Q: The target is UPF0166 protein aq_448 from Aquifex aeolicus: MKEVLMRIYSSKEENLEDYINKLFEGGIRGAVVLQGIAGFGKGREFHSEEIEVLSYELPVVIEVVEDREKLLNFLKENRETFKNCYITFERVKVWE

The starting antibody Fv, numbered sequentially along each chain, is: VH: QVQLVQSGAEVKKPGASVKVSCKASGYTFTNDLMHWVRQAPGQGLEWMGYIWTKLGRTKYNEKFKGKATMTSDTSASTAYMELSSLRSDDTAVYYCARGSFGWRYFDYWGQGTTVTVSS VL: DIVMTQSPSTLSASVGDRVTITCKASQSIVSSVAWYQQKPGKAPKLLISDAKKLQSGVPSRFSGSGSGTEFTLTISSLQPDDFATYFCQQDWRVPLTFGQGTKLEIK

Predicted starting complex, target first:
Amino acid sequence: MKEVLMRIYSSKEENLEDYINKLFEGGIRGAVVLQGIAGFGKGREFHSEEIEVLSYELPVVIEVVEDREKLLNFLKENRETFKNCYITFERVKVWE
Amino acid sequence: QVQLVQSGAEVKKPGASVKVSCKASGYTFTNDLMHWVRQAPGQGLEWMGYIWTKLGRTKYNEKFKGKATMTSDTSASTAYMELSSLRSDDTAVYYCARGSFGWRYFDYWGQGTTVTVSS
Amino acid sequence: DIVMTQSPSTLSASVGDRVTITCKASQSIVSSVAWYQQKPGKAPKLLISDAKKLQSGVPSRFSGSGSGTEFTLTISSLQPDDFATYFCQQDWRVPLTFGQGTKLEIK
């Protein structure tokens, strides 16, 4: 089937732990959380390591590589949790 | 090496409770979901729910809400399922089963615990 | 809930026969099917996950196929050890559900 890279854009202050827990309980085999050192979103408030050294507002990205249909089904099953998240997909090839 | 060992058979009267245990060995108990599946005599398999042993989070099949309570003791690597207000149609074999890495299919099963409810 | 319907309910066959067991899902579940073998008085044993993925230690005479709504378990040459009850299970959505089972008997 078609493998995709899903990225969930979040912050440490948001319900990051709940997102990871939902991914695990949903049978998604792996997720990686990447720490951003600076960024801004729709609020246009700039966040950086220099300003946010001890803050949970620093950006994070949750990355998942999985079958496209499985990820779409997961998001439907957990719609209340993810309905307001900024999520992107891109096609990838997985080394087998 | 992975092994799930369940408590012995139970005979109960209607209205009683029973608590079935499932002791895990050969893997990190807190890494996986523990599921419970029942099989009434001569019947198929019926999924009851799971507990995520790390967090104590549970998900029940709606059919068994209020009937079953799933708990775990991480220090003893043991999962438990309690059935309350037993009725004769609760007579079944109850299995614990591991969903490795959050998988929703079961690679290891306990030997089963027979619960018999009779007057 | 996703209903899993197996056919046949009982299958009689001889050692050496090729047999197939079919499982139909009430909606598309892509490839989210597992197959189990259960002998009397014993717990089920996982044979196949993800419709086709043979589990470690399971003989290669077992194979799975299908996608969407229809799935098959095939035993290419029956052995005496294969006479048992077989169940399919969908792992697409909670509540997880099993087929009603197929009893494979010696002819």
């Amino acid at each position: 089937m078609k493998e995709v890279l899903m990225r969930i854009y979040s912050s440490k202050e948001e319900n990051l732990e709940d997102y990871i827990n939902k991914l695990f309980e949903g049978g998604i085999r792996g997720a990686v959380v990447l720490q951003g050192i600076a960024g801004f979103g729709k609020g246009r408030e700039f966040h950086s390591e220099e300003i946010e050294v001890l803050s949970y507002e620093l950006p994070v990205v949750i990355e998942v590589v999985e079958d496209r249909e499985k990820l779409l089904n997961f998001l439907k099953e957990n719609r209340e949790t993810f309905k307001n998240c900024y999520i992107t997909f891109e096609r990838v090839k997985v080394w087998e | 090496q992975v092994q799930l060992v369940q408590s012995g058979a139970e005979v109960k009267k209607p209205g009683a409770s029973v608590k079935v245990s499932c002791k895990a060995s050969g893997y990190t108990f807190t890494n996986d979901l523990m599921h419970w599946v029942r099989q009434a005599p001569g019947q198929g398999l019926e999924w009851m729910g799971y507990i995520w042993t790390k967090l104590g989070r549970t998900k029940y099949n709606e059919k068994f809400k209020g009937k079953a309570t799933m708990t775990s003791d991480t220090s003893a690597s043991t999962a438990y399922m309690e059935l309350s207000s037993l009725r004769s149609d609760d007579t079944a074999v109850y299995y614990c089963a591991r969903g490795s890495f959050g998988w929703r299919y079961f690679d290891y099963w306990g030997q089963g615990t027979t619960v018999t409810v009779s007057s | 809930d996703i209903v899993m319907t197996q056919s046949p309910s009982t299958l009689s066959a001889s050692v050496g026969d090729r047999v197939t067991i079919t499982c139909k899902a009430s909606q598309s579940i892509v490839s989210s099917v597992a197959w189990y073998q259960q002998k009397p008085g014993k717990a089920p044993k996982l044979l196949i996950s993800d419709a086709k993925k043979l589990q470690s230690g399971v003989p290669s005479r077992f194979s799975g196929s299908g996608s969407g709504t229809e799935f098959t378990l095939t035993i290419s040459s029956l052995q005496p050890d294969d006479f048992a009850t077989y169940f399919c299970q969908q792992d697409w959505r909670v509540p997880l559900t099993f087929g009603q089972g197929t009893k494979l008997e010696i002819k």

A: All structures and outcomes described here are computed predictions, and none comes from an experiment.

Q: What happens with heavy-chain W103R and light-chain S32Y/W92Y?

A: This variant scores about level with the starting design, which is kept. Originally, light-chain W92 lies against target E69, K70 and N73 and hydrogen-bonds to N73. Heavy-chain W103 only grazes target R29, and light-chain S32 has no steady contact. The variant has no reliable predicted pose, so what its new side chains do is unclear.

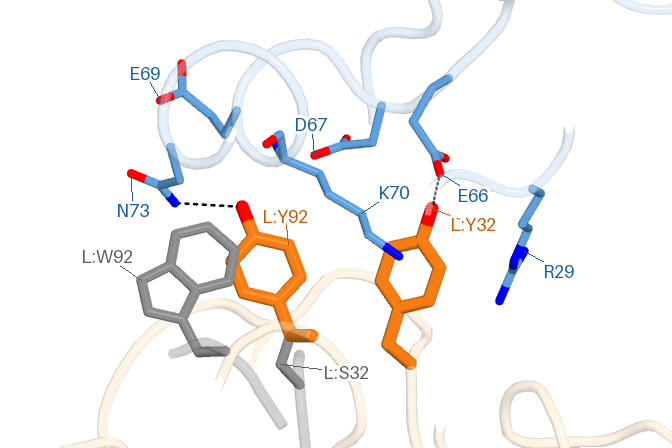
Light-chain W92Y and S32Y, with old side chains in gray, new ones in orange, and target R29, E66, D67, E69, K70 and N73 in blue. Only one of the repeated predictions is pictured each time, with dashes for its possible hydrogen bonds; the text goes by what most predictions agree on, which may be fewer bonds.

Q: What about heavy-chain W52Y with light-chain S32Y?

A: The pair scores below the start and is dropped. Heavy-chain W52, in CDR-H2, rests on target N21, F24 and E25, all helical residues. Tyrosine offers a smaller, more polar ring, but the variant's placement is uncertain and neither change can be blamed alone.

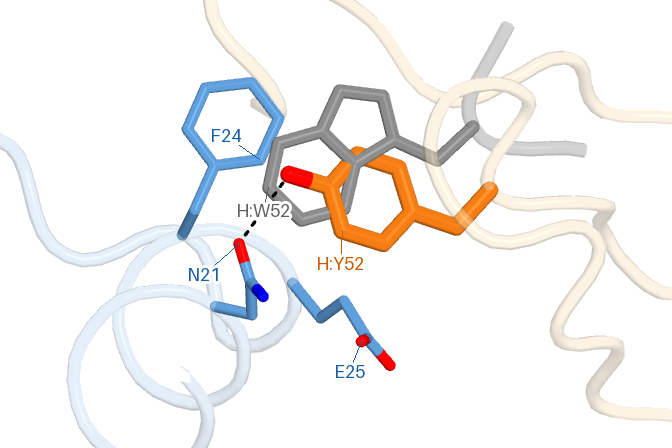
Heavy-chain W52Y with target N21, F24 and E25.

Q: And heavy-chain L55Q/G102W/W103D?

A: It also scores below the start. All three original residues touch the target lightly: heavy-chain L55 at target N21, G102 at target F24, E25 and G27, and W103 at target R29. Tryptophan in place of glycine might crowd CDR-H3, though there is no dependable pose to confirm that.

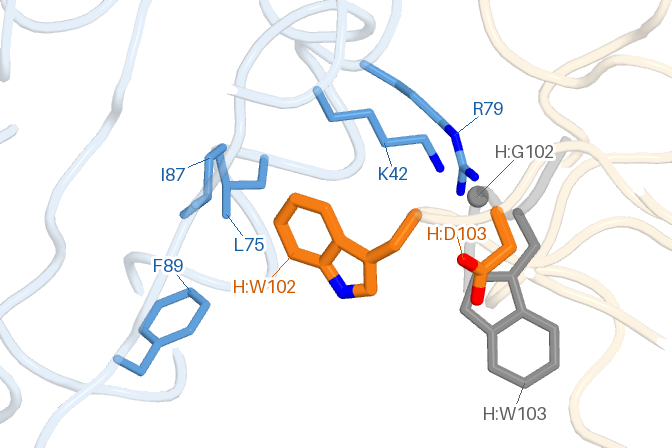
Heavy-chain G102W/W103D, with the old binder overlaid on the new pose, and target K42, L75, R79, I87 and F89.

Q: How does heavy-chain R104H fare with light-chain S32Y/W92Y?

A: It scores slightly above the start and becomes the best design so far. Heavy-chain R104 touched target G26 and formed a salt bridge with E77. The shorter histidine gives up that bridge, lies against target G26 and G27, and hydrogen-bonds to the backbone of E25. Glycines leave the backbone exposed, which may suit a compact polar ring.

Light-chain Y32 reaches where serine did not, contacting target R29 and K70 and hydrogen-bonding to E66. Light-chain Y92 trades the tryptophan's hydrogen bonds with target N73 for bonds with D67 and K70. Elsewhere, heavy-chain Y50 gains a hydrogen bond to target E25, while light-chain V94 loses its backbone bond to target E77. These trade-offs may explain why the gain is small.

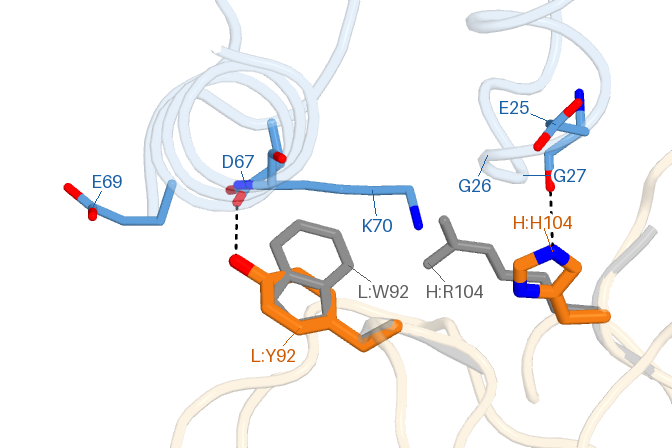
Light-chain W92Y and heavy-chain R104H, with the old binder overlaid on the new pose, and target E25, G26, G27, D67, E69 and K70.

Q: What comes of heavy-chain R57Y with light-chain V94L?

A: The result falls below the best design so far. Heavy-chain R57 forms salt bridges with target D18 and E25, despite the like charge of K22 nearby, whereas light-chain V94 has no steady contact. The new pose is uncertain, but neutral tyrosine cannot form those bridges, which is a plausible cost.

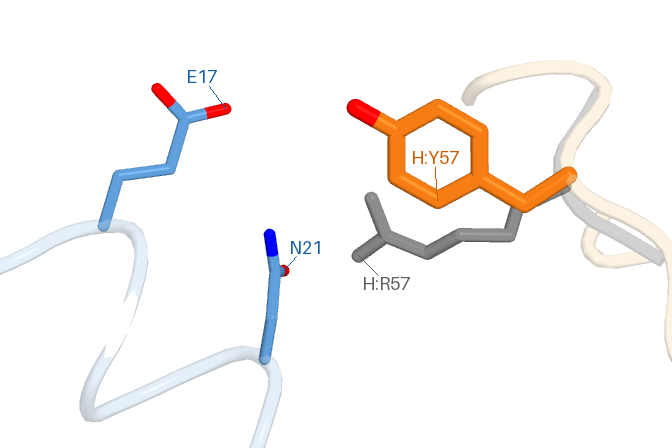
Heavy-chain R57Y, with the old binder overlaid on the new pose, and target E17 and N21.

Q: And heavy-chain L33P/H104Y?

A: That variant scores far below the best design so far and cannot be placed with confidence. Heavy-chain L33 only brushed target E25, while H104 sat against target G26 and G27. Proline could distort CDR-H1, or tyrosine could be too bulky for the histidine's site.

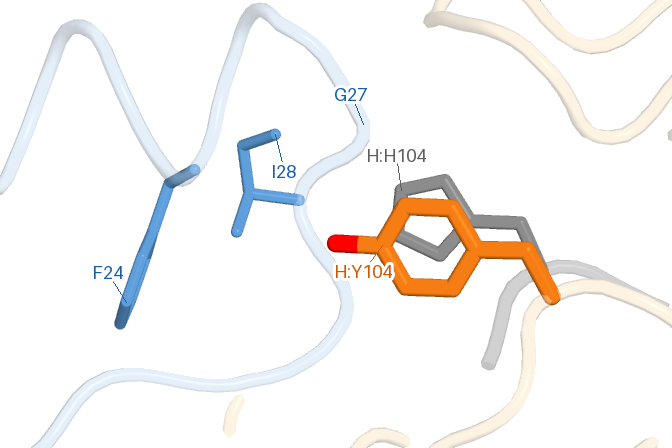
Heavy-chain H104Y, with the old binder overlaid on the new pose, and target F24, G27 and I28.

Q: What does heavy-chain F101L do together with light-chain Y32E?

A: They score far below the best design so far. Heavy-chain F101 rested on target F24, and light-chain Y32 lay along target R29 and K70 while hydrogen-bonding to E66. No trustworthy pose emerges, but both rings are lost, and glutamate might be repelled by target E66.

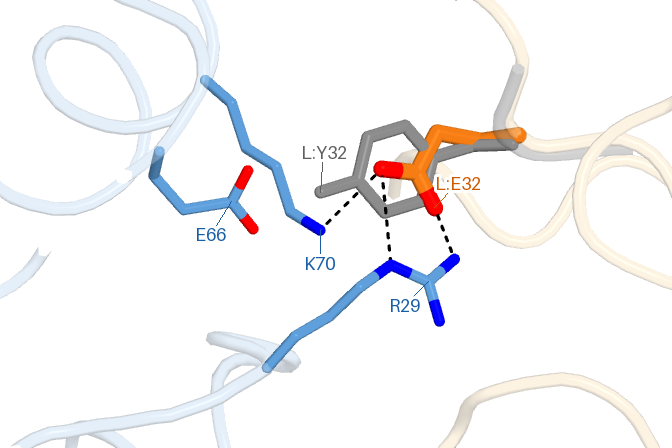
Light-chain Y32E with target R29, E66 and K70.

Q: How about heavy-chain D32N/L55N?

A: This scores above the best design so far, and both changes are carried forward. Heavy-chain position 32 loses a negative charge but has no steady contact before or after. Heavy-chain L55 leaned on target N21, and the asparagine only skims N21 and E25.

The new contacts appear elsewhere. Heavy-chain Y50 hydrogen-bonds to the backbone of target E25, heavy-chain G102 pairs backbone to backbone with target G27, and heavy-chain W103 settles against that same glycine. The benefit may therefore be indirect, through how the loops sit.

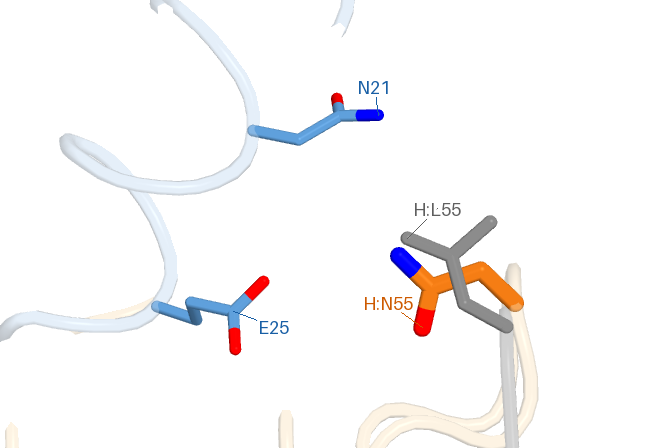
Heavy-chain L55N with target N21 and E25.

Q: What about heavy-chain W103R with light-chain Y32K?

A: It lands far below the best design so far. Heavy-chain W103 covered target G27 and R29 and hydrogen-bonded to the backbone of I28 and R29, while light-chain Y32 engaged target E66 and K70. Replacing those rings with flexible positive side chains near target R29 and K70 could cost packing and add repulsion, although the modelled pose is unreliable.

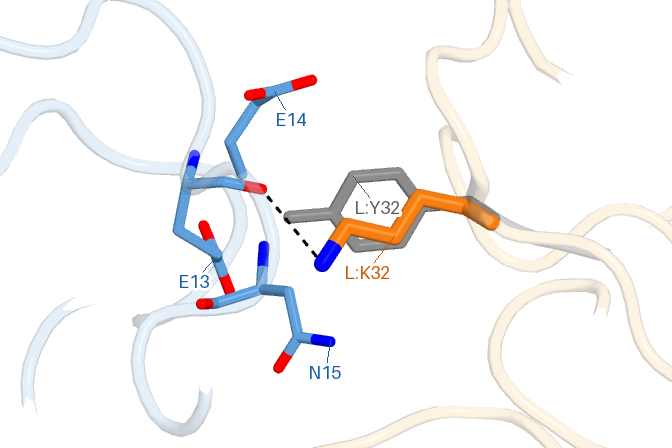
Light-chain Y32K, with the old binder overlaid on the new pose, and target E13, E14 and N15.

Q: And heavy-chain L33P/W52L/F106I?

A: Again the score is far below the best design so far, with no convincing pose. Heavy-chain L33 contacted target E25, W52 spanned target N21, F24 and E25, and F106 had no steady target contact. Both variants containing heavy-chain L33P fare badly, which casts suspicion on proline without isolating it from the other changes.

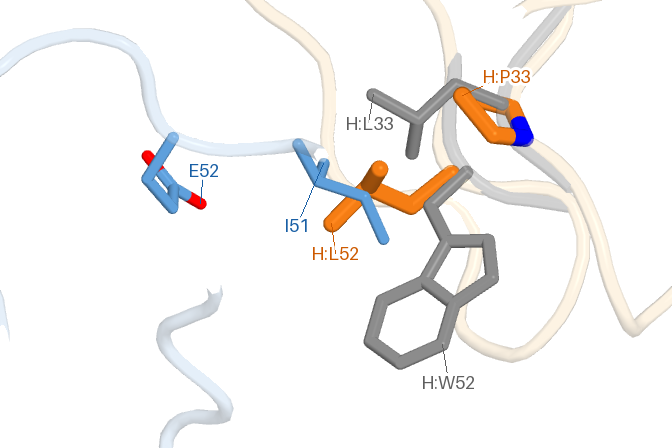
Heavy-chain L33P/W52L, with the old binder overlaid on the new pose, and target I51 and E52.

Q: What happens with heavy-chain W52Y and light-chain R93L?

A: This variant scores far above the best design so far and replaces it. Heavy-chain Y52 keeps the tryptophan's contacts with target N21, F24 and E25. Around it, heavy-chain K54 and N55 gain hydrogen bonds to target N21 and E25 respectively, and heavy-chain L33 reaches target F24. Light-chain L93 rests against target N73, where arginine made a hydrogen bond, and light-chain Y92 loses its bond to the backbone of target K70.

The smaller ring may let its neighbours approach the helix. However, heavy-chain W52Y was also part of a variant that scored below the start, so the gain may depend on the surrounding sequence or on light-chain R93L.

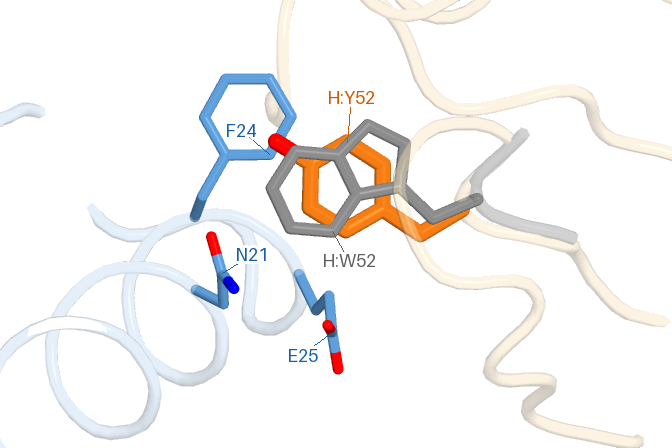
Heavy-chain W52Y with target N21, F24 and E25.

Q: How does heavy-chain F101G fare with light-chain K52S?

A: It roughly ties with the best design so far and is not kept. Glycine gives up most of the contact with target F24, and light-chain position 52 has no steady contact either way. Light-chain S31 and Y92 gain hydrogen bonds to target R29 and the K70 backbone respectively, while heavy-chain W103 loses its bond to target I28. The phenylalanine appears dispensable here.

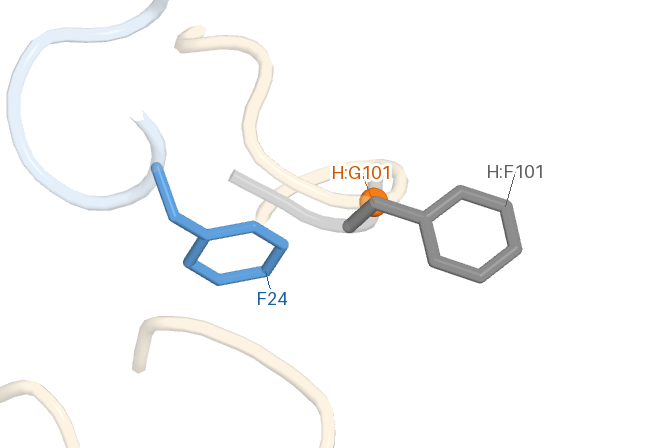
Heavy-chain F101G with target F24.

Q: What about heavy-chain Y52R/R57K/Y105E?

A: These changes put the score far below the best design so far. They remove the heavy-chain ring on target N21, F24 and E25, shorten the side chain bridging target D18 and E25, and put an acid where heavy-chain Y105 grazed target R29. The pose is too uncertain to tell which matters.

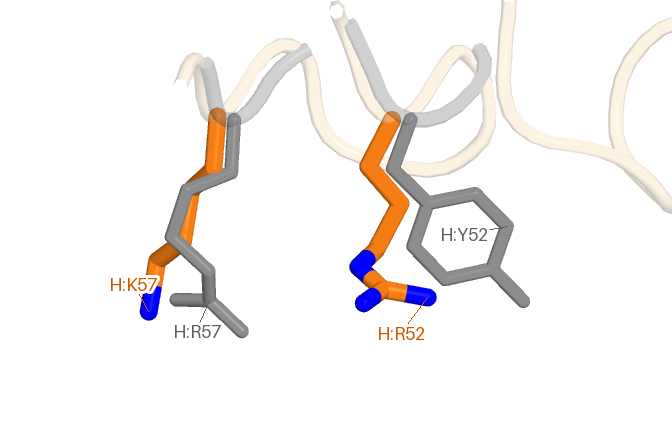
Heavy-chain Y52R/R57K, with the old binder overlaid on the new pose.

Q: And light-chain D91W/L93H?

A: The score is about unchanged, so the best design so far stays. Light-chain D91 had a salt bridge with target R29, whereas tryptophan only brushes target G27, R29 and K70. Light-chain H93 contacts target N73, as leucine did. Heavy-chain K59 loses its salt bridge with target E77, but new hydrogen bonds from light-chain S31 to target R29 and from light-chain Y92 to the target K70 backbone may compensate.

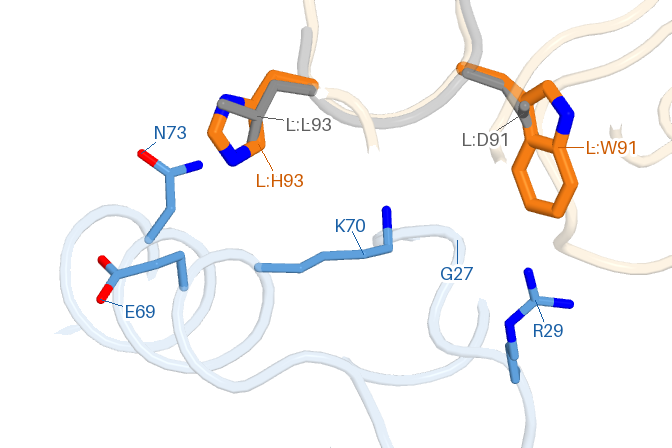
Light-chain D91W/L93H with target G27, R29, E69, K70 and N73.

Q: What comes of light-chain Y32E/L93T?

A: It scores far below the best design so far. Light-chain E32 still lies against target R29 and K70 and even forms salt bridges with them, but it sits near the negative charge of target E66, to which tyrosine hydrogen-bonded. Light-chain T93 loses the contact with target N73. Repulsion, lost packing or both seem to outweigh the new bridges.

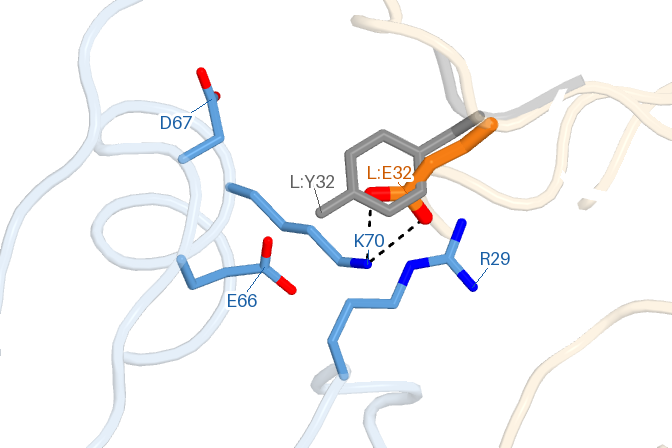
Light-chain Y32E with target R29, E66, D67 and K70.

Q: Which design is best overall?

A: It is the one with heavy-chain D32N/W52Y/L55N/R104H and light-chain S32Y/W92Y/R93L. It scores far above the start, and its interface is predicted with moderate confidence. Its sequence is: VH: QVQLVQSGAEVKKPGASVKVSCKASGYTFTNNLMHWVRQAPGQGLEWMGYIYTKNGRTKYNEKFKGKATMTSDTSASTAYMELSSLRSDDTAVYYCARGSFGWHYFDYWGQGTTVTVSS VL: DIVMTQSPSTLSASVGDRVTITCKASQSIVSYVAWYQQKPGKAPKLLISDAKKLQSGVPSRFSGSGSGTEFTLTISSLQPDDFATYFCQQDYLVPLTFGQGTKLEIK

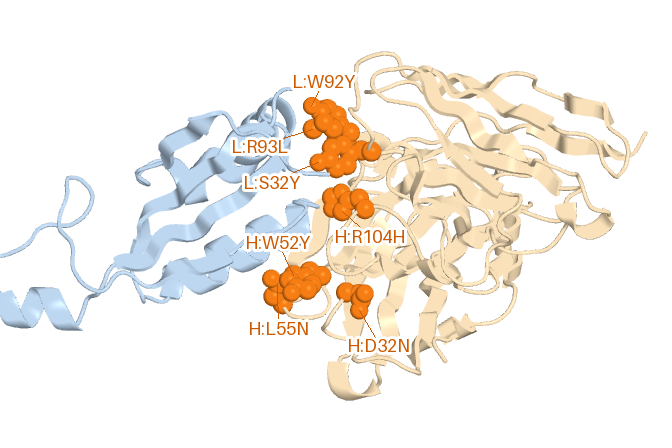
The whole final complex, with the target in pale blue, the binder in pale orange and side chains that differ from the start as orange spheres.

Q: What does this target want from a binder?

A: At the target helix carrying D18, N21, F24 and E25, the predictions favor an aromatic ring at heavy-chain position 52, tyrosine in the best design. Hydrogen-bonding heavy-chain Y50, K54 and N55 surround it, and heavy-chain R57 pairs with the acids. Along target G26 to R29, they favor rings that both pack and hydrogen-bond to backbone, as heavy-chain W103 and H104 do.

For the mixed charges of target R29, E66, D67 and K70, they favor neutral tyrosines at light-chain positions 32 and 92, with leucine or perhaps histidine at light-chain 93 to cover target N73. Heavy-chain F101 and light-chain D91 look replaceable.

The predictions argue against either charge at light-chain 32, proline at heavy-chain 33, non-aromatic residues at heavy-chain 52 and replacing heavy-chain R57. Because every variant combines changes, each of these preferences is an inference.